# Side-chain swaps in a minibinder against N-acetylneuraminate epimerase

A lone tryptophan sits among the loops of this site on N-acetylneuraminate epimerase from Flavobacteriales, along with two arginines and several other aromatic residues. The binder was a helical chain of 64 residues. Every structure and binding outcome here was computed, and none was measured.

Target sequence: MSLKTKLFLLSLFGFCLASAQTLNFKHLADMSTRRGAISSAIVGDNIYVSNGYKDTDGYANFIEKYSIKDNRWSIINSSLVPKRFANSETYDNKIYIFNGWGNSHLEIVDLETHKIKKGAVNRAYTGNAGSAIHNGKIYTFGGSGLNNAAITVFSDRFQYYDIASDTWHPLPNMPNAREARGKIVNDKLYVIGGFNGTSSRLVNVFDLNKNQWTEQYTMPAAISGHSLAVSGNKIFIAGGYNNQTFLAYFDTETNKLHRLSSNMIPRRHAAAEIYNNKLYIMGGSTASSTKSAIKSIQVADIGEEVLSAK

Starting binder: MPKILEDPKALFLFFQLQDIMRDVGIPYYKGKYSKDEIKKVLDIAAERGYDYKLSRRILKEIYQ

In silico complex, binder last:
Amino acid sequence: MSLKTKLFLLSLFGFCLASAQTLNFKHLADMSTRRGAISSAIVGDNIYVSNGYKDTDGYANFIEKYSIKDNRWSIINSSLVPKRFANSETYDNKIYIFNGWGNSHLEIVDLETHKIKKGAVNRAYTGNAGSAIHNGKIYTFGGSGLNNAAITVFSDRFQYYDIASDTWHPLPNMPNAREARGKIVNDKLYVIGGFNGTSSRLVNVFDLNKNQWTEQYTMPAAISGHSLAVSGNKIFIAGGYNNQTFLAYFDTETNKLHRLSSNMIPRRHAAAEIYNNKLYIMGGSTASSTKSAIKSIQVADIGEEVLSAK
Amino acid sequence: MPKILEDPKALFLFFQLQDIMRDVGIPYYKGKYSKDEIKKVLDIAAERGYDYKLSRRILKEIYQ
Repeated sequence: MSLKTKLFLLSLFGFCLASAQTLNFKHLADMSTRRGAISSAIVGDNIYVSNGYKDTDGYANFIEKYSIKDNRWSIINSSLVPKRFANSETYDNKIYIFNGWGNSHLEIVDLETHKIKKGAVNRAYTGNAGSAIHNGKIYTFGGSGLNNAAITVFSDRFQYYDIASDTWHPLPNMPNAREARGKIVNDKLYVIGGFNGTSSRLVNVFDLNKNQWTEQYTMPAAISGHSLAVSGNKIFIAGGYNNQTFLAYFDTETNKLHRLSSNMIPRRHAAAEIYNNKLYIMGGSTASSTKSAIKSIQVADIGEEVLSAK
Repeated sequence: MPKILEDPKALFLFFQLQDIMRDVGIPYYKGKYSKDEIKKVLDIAAERGYDYKLSRRILKEIYQ
């Protein structure tokens, strides 16, 4: 093998097999309670975590604020309907909490007063659904429910809540029913992975401008029980049922999955947020026992190489 | 909705039993289970300190 051929193969091999970027997580101040199947929202430099199962009986009825600046948690309200696998989204200094098992009510937390009011009932609520907010509309999709015989049924429902009118509106059903997570990037909803009896490899794309499901991609990994956070055109995927230290981003410009290495502790049913190019992962659990619930929040710098990569 | 699950304590426990099923590889969504599968779930529930009598009643009323 010639030197030129060795250099060519090394260049091609190095380009195709460049080592995965490593994110180095450090622990921050603990949440007040070990919790999983939580929902989160971020407003400025504050992360809000609502509900979930805890390491004692029952579900959490509280919302907790994490001040990034102060590295400190505080409970801002303890009067939520107790639930797990709910969703939360933020708009105009309020947090909208919806879905979750046994709860058809929309709860709206005012972040100035910390008071709760109720919004419109959603008769099509599910647990472990996805959600995303865009232009004053809260989109929610998938999840699971119980039929009249208390048998689990996976949902393909897709709908939005119009904040201005306090009303729920149907959208075209997802191409396949599953518990799901998703994010909106550049007027497209990306529904990534999920579960309907098996963990999903699918990425389904809904074009908000066309009001249509337009694309489907297949990831090299099946994932469920993961959390998502967005930076620019990259959707970060953290933790999960199948691989509790899974870390990757889905690049919405190339529609490809990019694996990352890390020292993140094992988690499923956690929450994730991005602030100032740092990835925060909080809560979750490692098993079905509530004693496995986690109170840890970890943070890692994403790094410029990852942020600028295609 | 089965009457037993109208009790919030029973509904919470029902979901905990389904979580046990998933962790031990029993498809919690199939709705019908063998005696051995039910026994396995109840043994784990008891180990975790869940109410055994209520757990057994829930699984019998829902899945039997």

A script chose the swaps, all in the binder. Each round was built on and compared with the working design, the best so far, and its swaps were dropped unless noted.

## Round 1: phenylalanine 15 to methionine, aspartate 23 to tryptophan, isoleucine 62 to phenylalanine

Carrying these swaps, the binder was predicted to bind far worse, and it could not be placed reliably. In the first helix, Asp23 had formed a salt bridge with target Arg268 and hydrogen bonds with target Tyr241 and Ser288. Tryptophan may have been too bulky there.

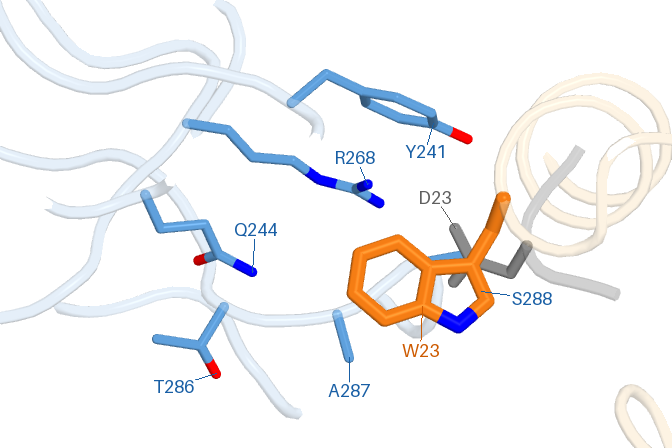
Aspartate 23 to tryptophan near Tyr241, Arg268 and Ser288, with the old side chain gray, the new orange and target residues blue. Each close-up shows one of several predicted models, with close polar atoms joined by dashes; the text goes by what most predictions agree on, which may be fewer bonds.

## Round 2: phenylalanine 12 to glutamate, arginine 22 to leucine, aspartate 23 to lysine

This variant's computed binding was much weaker, with no dependable pose. Phe12 had lain against target Asp57, Gly58 and Tyr59. Charge repulsion was plausible, both between Glu12 and target Asp57 and between Lys23 and target Arg268.

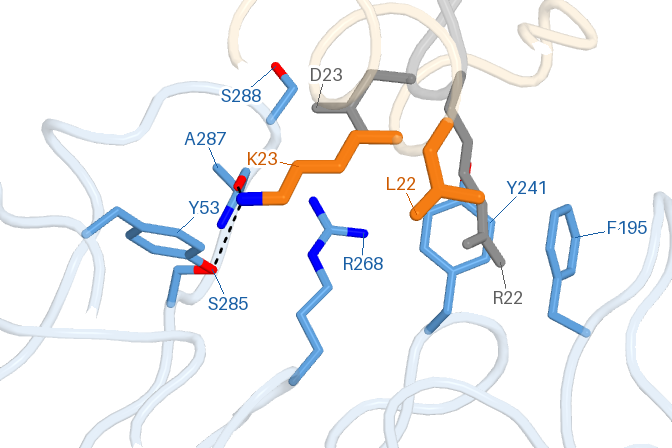
Arginine 22 to leucine and aspartate 23 to lysine, near target Phe195, Tyr241 and Arg268.

## Round 3: arginine 22 to alanine, tyrosine 28 to phenylalanine

On this prediction, the pair would weaken binding greatly. Arg22 had rested on target Phe195 and Tyr241 and hydrogen-bonded to Ser224, whereas alanine, presumably too short, held no lasting contact. In the following loop, Phe28 kept target Thr152 but lost Phe195.

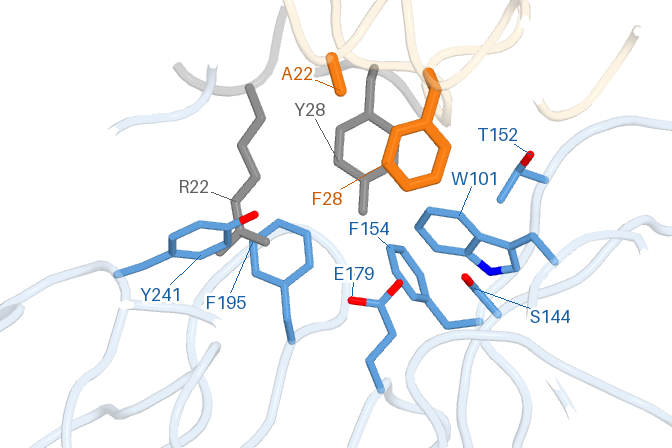
Arginine 22 to alanine and tyrosine 28 to phenylalanine, near target Thr152, Phe195 and Tyr241.

## Round 4: glutamine 18 to isoleucine, arginine 48 to leucine

With both swaps, the binder was predicted to bind better and became the working design. Ile18 only grazed target Thr152, where glutamine had hydrogen-bonded. In the second helix, Leu48 kept target Ser289 but gave up arginine's hydrogen bond to Ser288. These losses did not explain the gain.

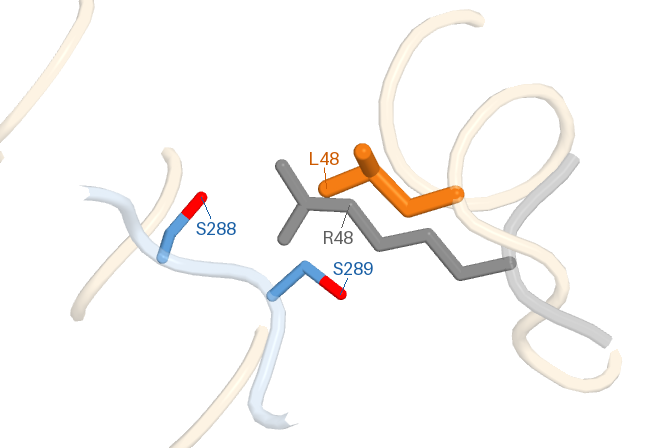
Arginine 48 to leucine, beside target Ser288 and Ser289.

## Round 5: methionine 1 to lysine, tyrosine 28 to histidine

Modelled binding was far weaker than the working design's. Lys1 preserved a backbone hydrogen bond with target Asn148 but lost methionine's packing on Leu146. His28 lost target Phe154, which tyrosine had by then reached. Both swaps probably reduced nonpolar cover.

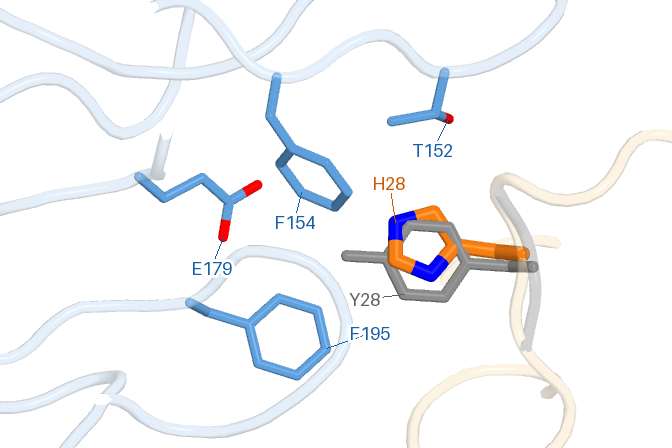
Tyrosine 28 to histidine, near target Thr152, Phe154 and Phe195.

## Round 6: phenylalanine 15 to glutamate, glycine 31 to proline, isoleucine 62 to valine

The prediction was that these swaps would weaken binding. Glu15 stayed on target Trp101, trading Leu146 packing for a hydrogen bond to Tyr59. In the third helix, Val62 only brushed target Ala150, which isoleucine had pressed against. Pro31, like glycine, hardly met the target but may have strained its loop.

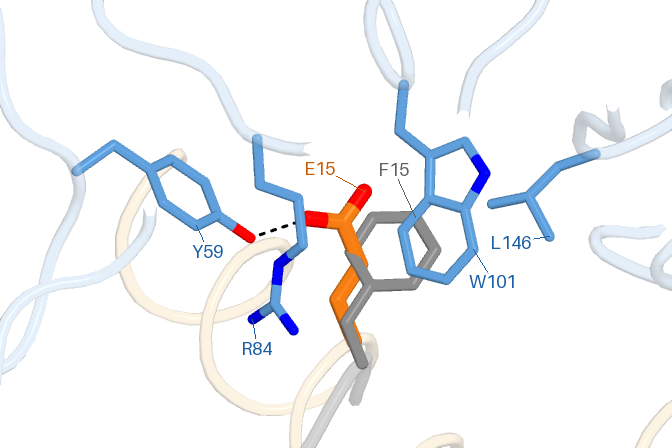
Phenylalanine 15 to glutamate, among target Tyr59, Trp101 and Leu146.

## Round 7: leucine 5 to valine, leucine 11 to phenylalanine, phenylalanine 15 to methionine

Carrying this trio, the binder was expected to bind far worse, and its placement was uncertain. Both leucines had only skimmed the target, while Phe15 had covered target Trp101 and Leu146. The contacts singled out no cause.

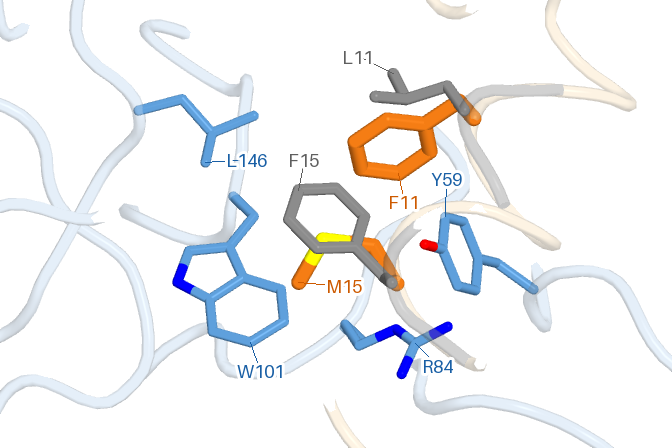
Leucine 11 to phenylalanine and phenylalanine 15 to methionine, overlaid on the earlier pose near target Trp101 and Leu146.

## Round 8: phenylalanine 15 to tyrosine, arginine 22 to tyrosine, isoleucine 62 to tryptophan

This variant's predicted binding was much weaker, with no trustworthy pose. A rigid ring at 22 perhaps could not copy arginine's flexible reach past target Phe195 to Ser224, though added bulk at 15 or 62 may also have mattered.

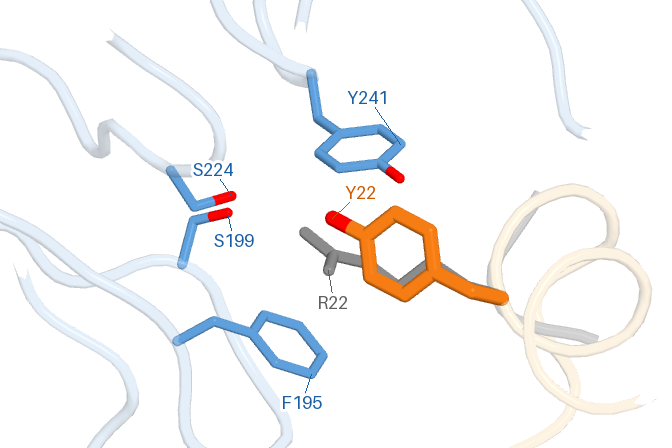
Arginine 22 to tyrosine, near target Phe195, Ser224 and Tyr241.

## Round 9: proline 2 to aspartate, phenylalanine 15 to methionine, glutamine 16 to methionine

As modelled, these swaps would make binding far weaker. Asp2 lost proline's hold on target Ala149 and Ala150, a nonpolar patch probably unsuited to charge. Met16 exchanged hydrogen bonds to target Arg84 and Ser288 for packing on Thr290. Met15 retained phenylalanine's partners.

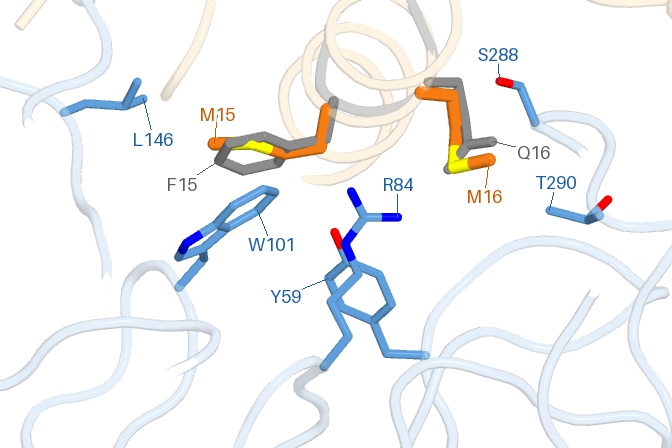
Phenylalanine 15 and glutamine 16 to methionine, near target Arg84, Trp101 and Thr290.

## Round 10: phenylalanine 12 to arginine, glutamine 16 to tryptophan, aspartate 19 to isoleucine

The binder was predicted to bind far worse with these swaps, and no convincing pose emerged. In the working design, Asp19 had paired with target Arg268 and hydrogen-bonded to Tyr241, which isoleucine's side chain cannot do. Phe12's ring and Gln16's amide were also gone.

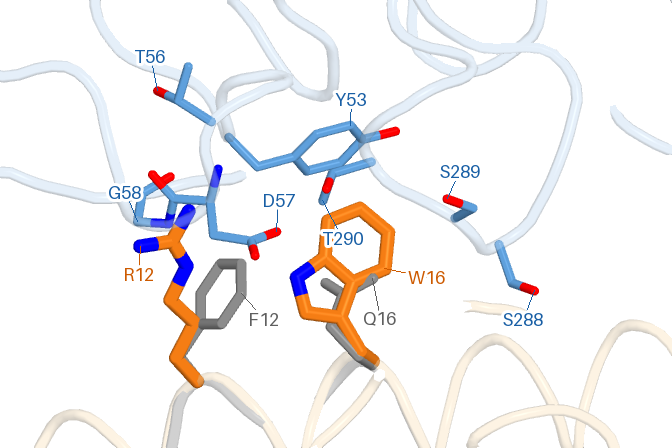
Phenylalanine 12 to arginine and glutamine 16 to tryptophan, overlaid on the earlier pose near target Asp57 and Ser288.

## Round 11: phenylalanine 15 to glycine, glutamine 16 to tryptophan, aspartate 19 to tyrosine

Computed binding was much weaker than the working design's. Trp16 packed on target Tyr53 and Ser288 through Thr290, and Tyr19 on target Phe85, Trp101 and His269. This apparently could not offset the lost salt bridge and Gly15's lack of contact.

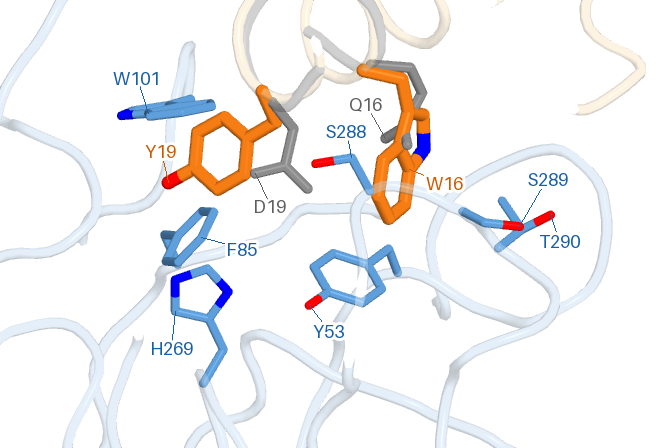
Glutamine 16 to tryptophan and aspartate 19 to tyrosine, near target Tyr53, Trp101 and His269.

## Round 12: phenylalanine 14 to tyrosine, phenylalanine 15 to glutamate, isoleucine 62 to valine

On this prediction, the swaps would strengthen binding, and all were carried forward. Tyr14 kept its packing on target Leu146 and Ala150 and added a hydrogen bond to the Ala150 backbone. Glu15 again bonded to target Tyr59, and Val62 rested on Ala150. Round 6 shared those last two swaps, so the difference presumably lay in gaining Tyr14, avoiding Pro31, or both.

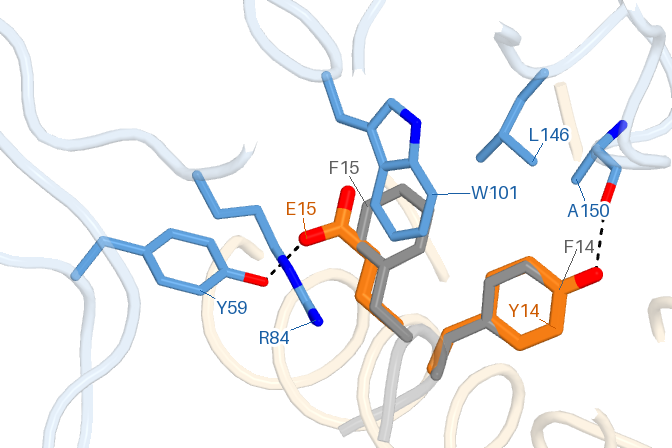
Phenylalanine 14 to tyrosine and phenylalanine 15 to glutamate, near target Tyr59, Trp101 and Ala150.

## Round 13: glutamate 15 to arginine, tyrosine 28 to arginine, tyrosine 29 to leucine

Carrying these swaps, the binder was expected to bind far worse. Arg15 lost the bond to target Tyr59, and Leu29 kept target Phe154 but lost Thr152 and Gly197. Arg28's new salt bridge with target Glu179 seemingly did not compensate.

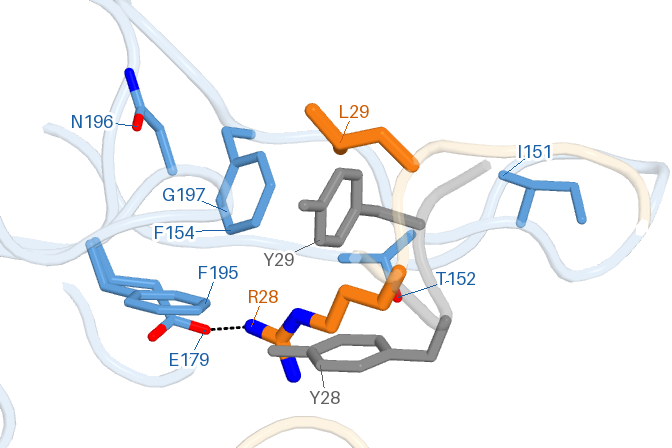
Tyrosine 28 to arginine and tyrosine 29 to leucine, near target Phe154, Glu179 and Gly197.

## Round 14: tyrosine 33 to histidine, lysine 40 to isoleucine, aspartate 43 to glutamate

This variant's modelled binding was stronger, and it became the working design. None of these loop and second-helix positions touched the target steadily before or after, so contacts offered no explanation. An effect on the binder's own fold was possible.

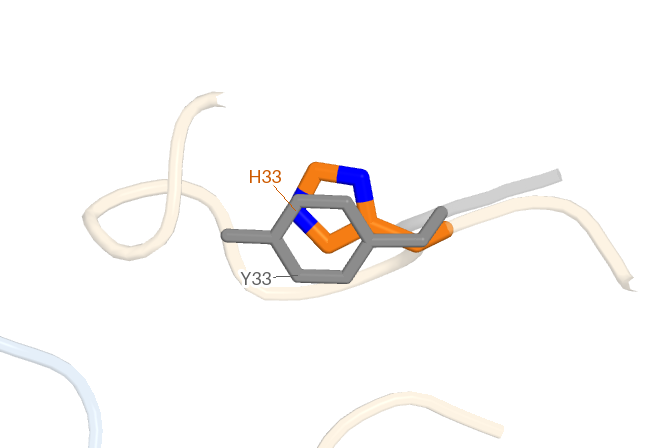
Tyrosine 33 to histidine, with no target residue near enough to draw.

## Round 15: leucine 5 to serine, arginine 22 to valine, tyrosine 28 to phenylalanine

The prediction was for much weaker binding, without a reliable pose. Valine, short and nonpolar, seemed unable to replace arginine's packing on target Phe195 and Tyr241 or its bond to Ser224, though that swap was not isolated.

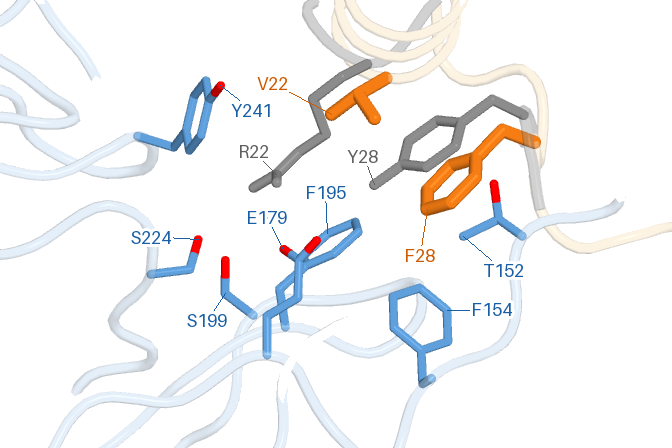
Arginine 22 to valine and tyrosine 28 to phenylalanine, near target Phe195, Ser224 and Tyr241.

## Round 16: aspartate 23 to isoleucine, tyrosine 28 to phenylalanine, leucine 48 to glutamine

With these swaps, the binder was predicted to bind about like the working design, which was retained. Ile23 gave up target Arg268 and Ser288 to pack on Tyr241. Phe28 added target Phe154, and Gln48 hydrogen-bonded to the target's Ser289 backbone. Asp23's salt bridge thus appeared replaceable, at least in this combination.

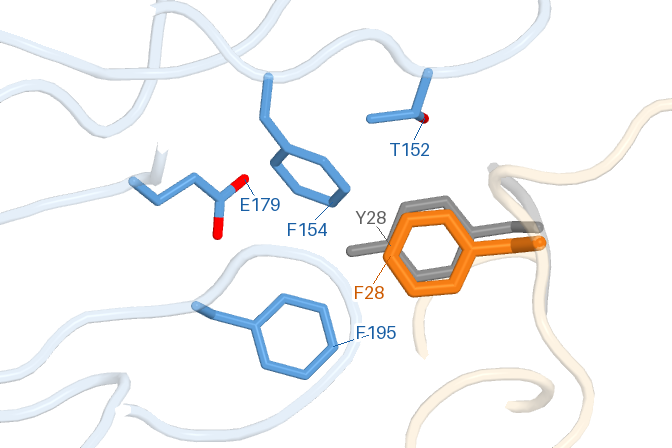
Tyrosine 28 to phenylalanine, near target Thr152, Phe154 and Phe195.

## Round 17: glutamate 15 to leucine, tyrosine 28 to tryptophan

Computed binding was far weaker. Leu15 stayed on target Trp101, but both it and the binder's Gln16 lacked the earlier bonds to target Tyr59. Trp28 gained a hydrogen bond to target Thr152 while the binder's Tyr29 lost contact there, possibly through crowding.

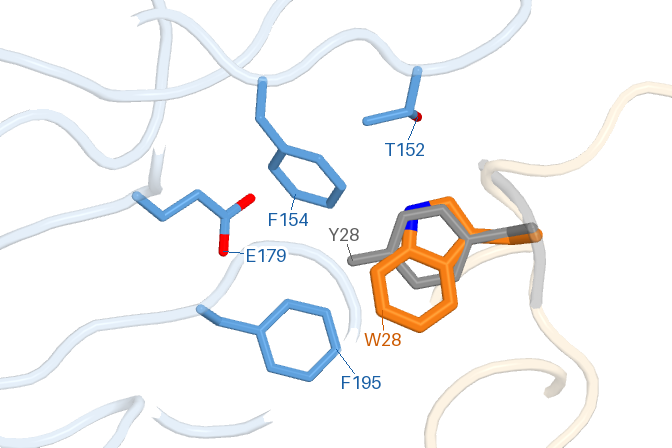
Tyrosine 28 to tryptophan, near target Thr152 and Phe195.

## The final design and what the target wants

The best design came from round 14 and included the swaps of rounds 4 and 12. It was predicted to bind far better than the start, with a confidently modelled interface.

Final binder: MPKILEDPKALFLYEQLIDIMRDVGIPYYKGKHSKDEIKIVLEIAAELGYDYKLSRRILKEVYQ

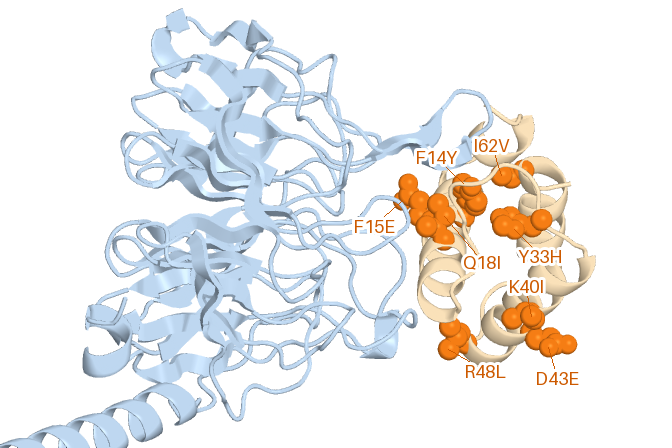
The final complex, with the target pale blue, the binder pale orange and side chains changed from the start as orange spheres.

Since swaps always came in groups, single-position preferences remained inferences. The predictions favored a first helix carrying arginine at 22 against target Phe195, Tyr241 and Ser224, and aspartate at 19 near the target's arginines. They also favored Phe12 and Gln16 by target Tyr59, and Tyr14 bonding to target Ala150, paired with Glu15 on target Trp101. Position 23 accepted aspartate or, with accompanying swaps, isoleucine.

Beyond that helix, the predictions favored tyrosine or phenylalanine at 28, tyrosine at 29, and nonpolar residues at 1, 2 and 62 over the target's Leu146 to Ala150 stretch. They argued against replacing Arg22, placing charge at 1, 2 or 12, and putting tryptophan at 16, 23, 28 or 62.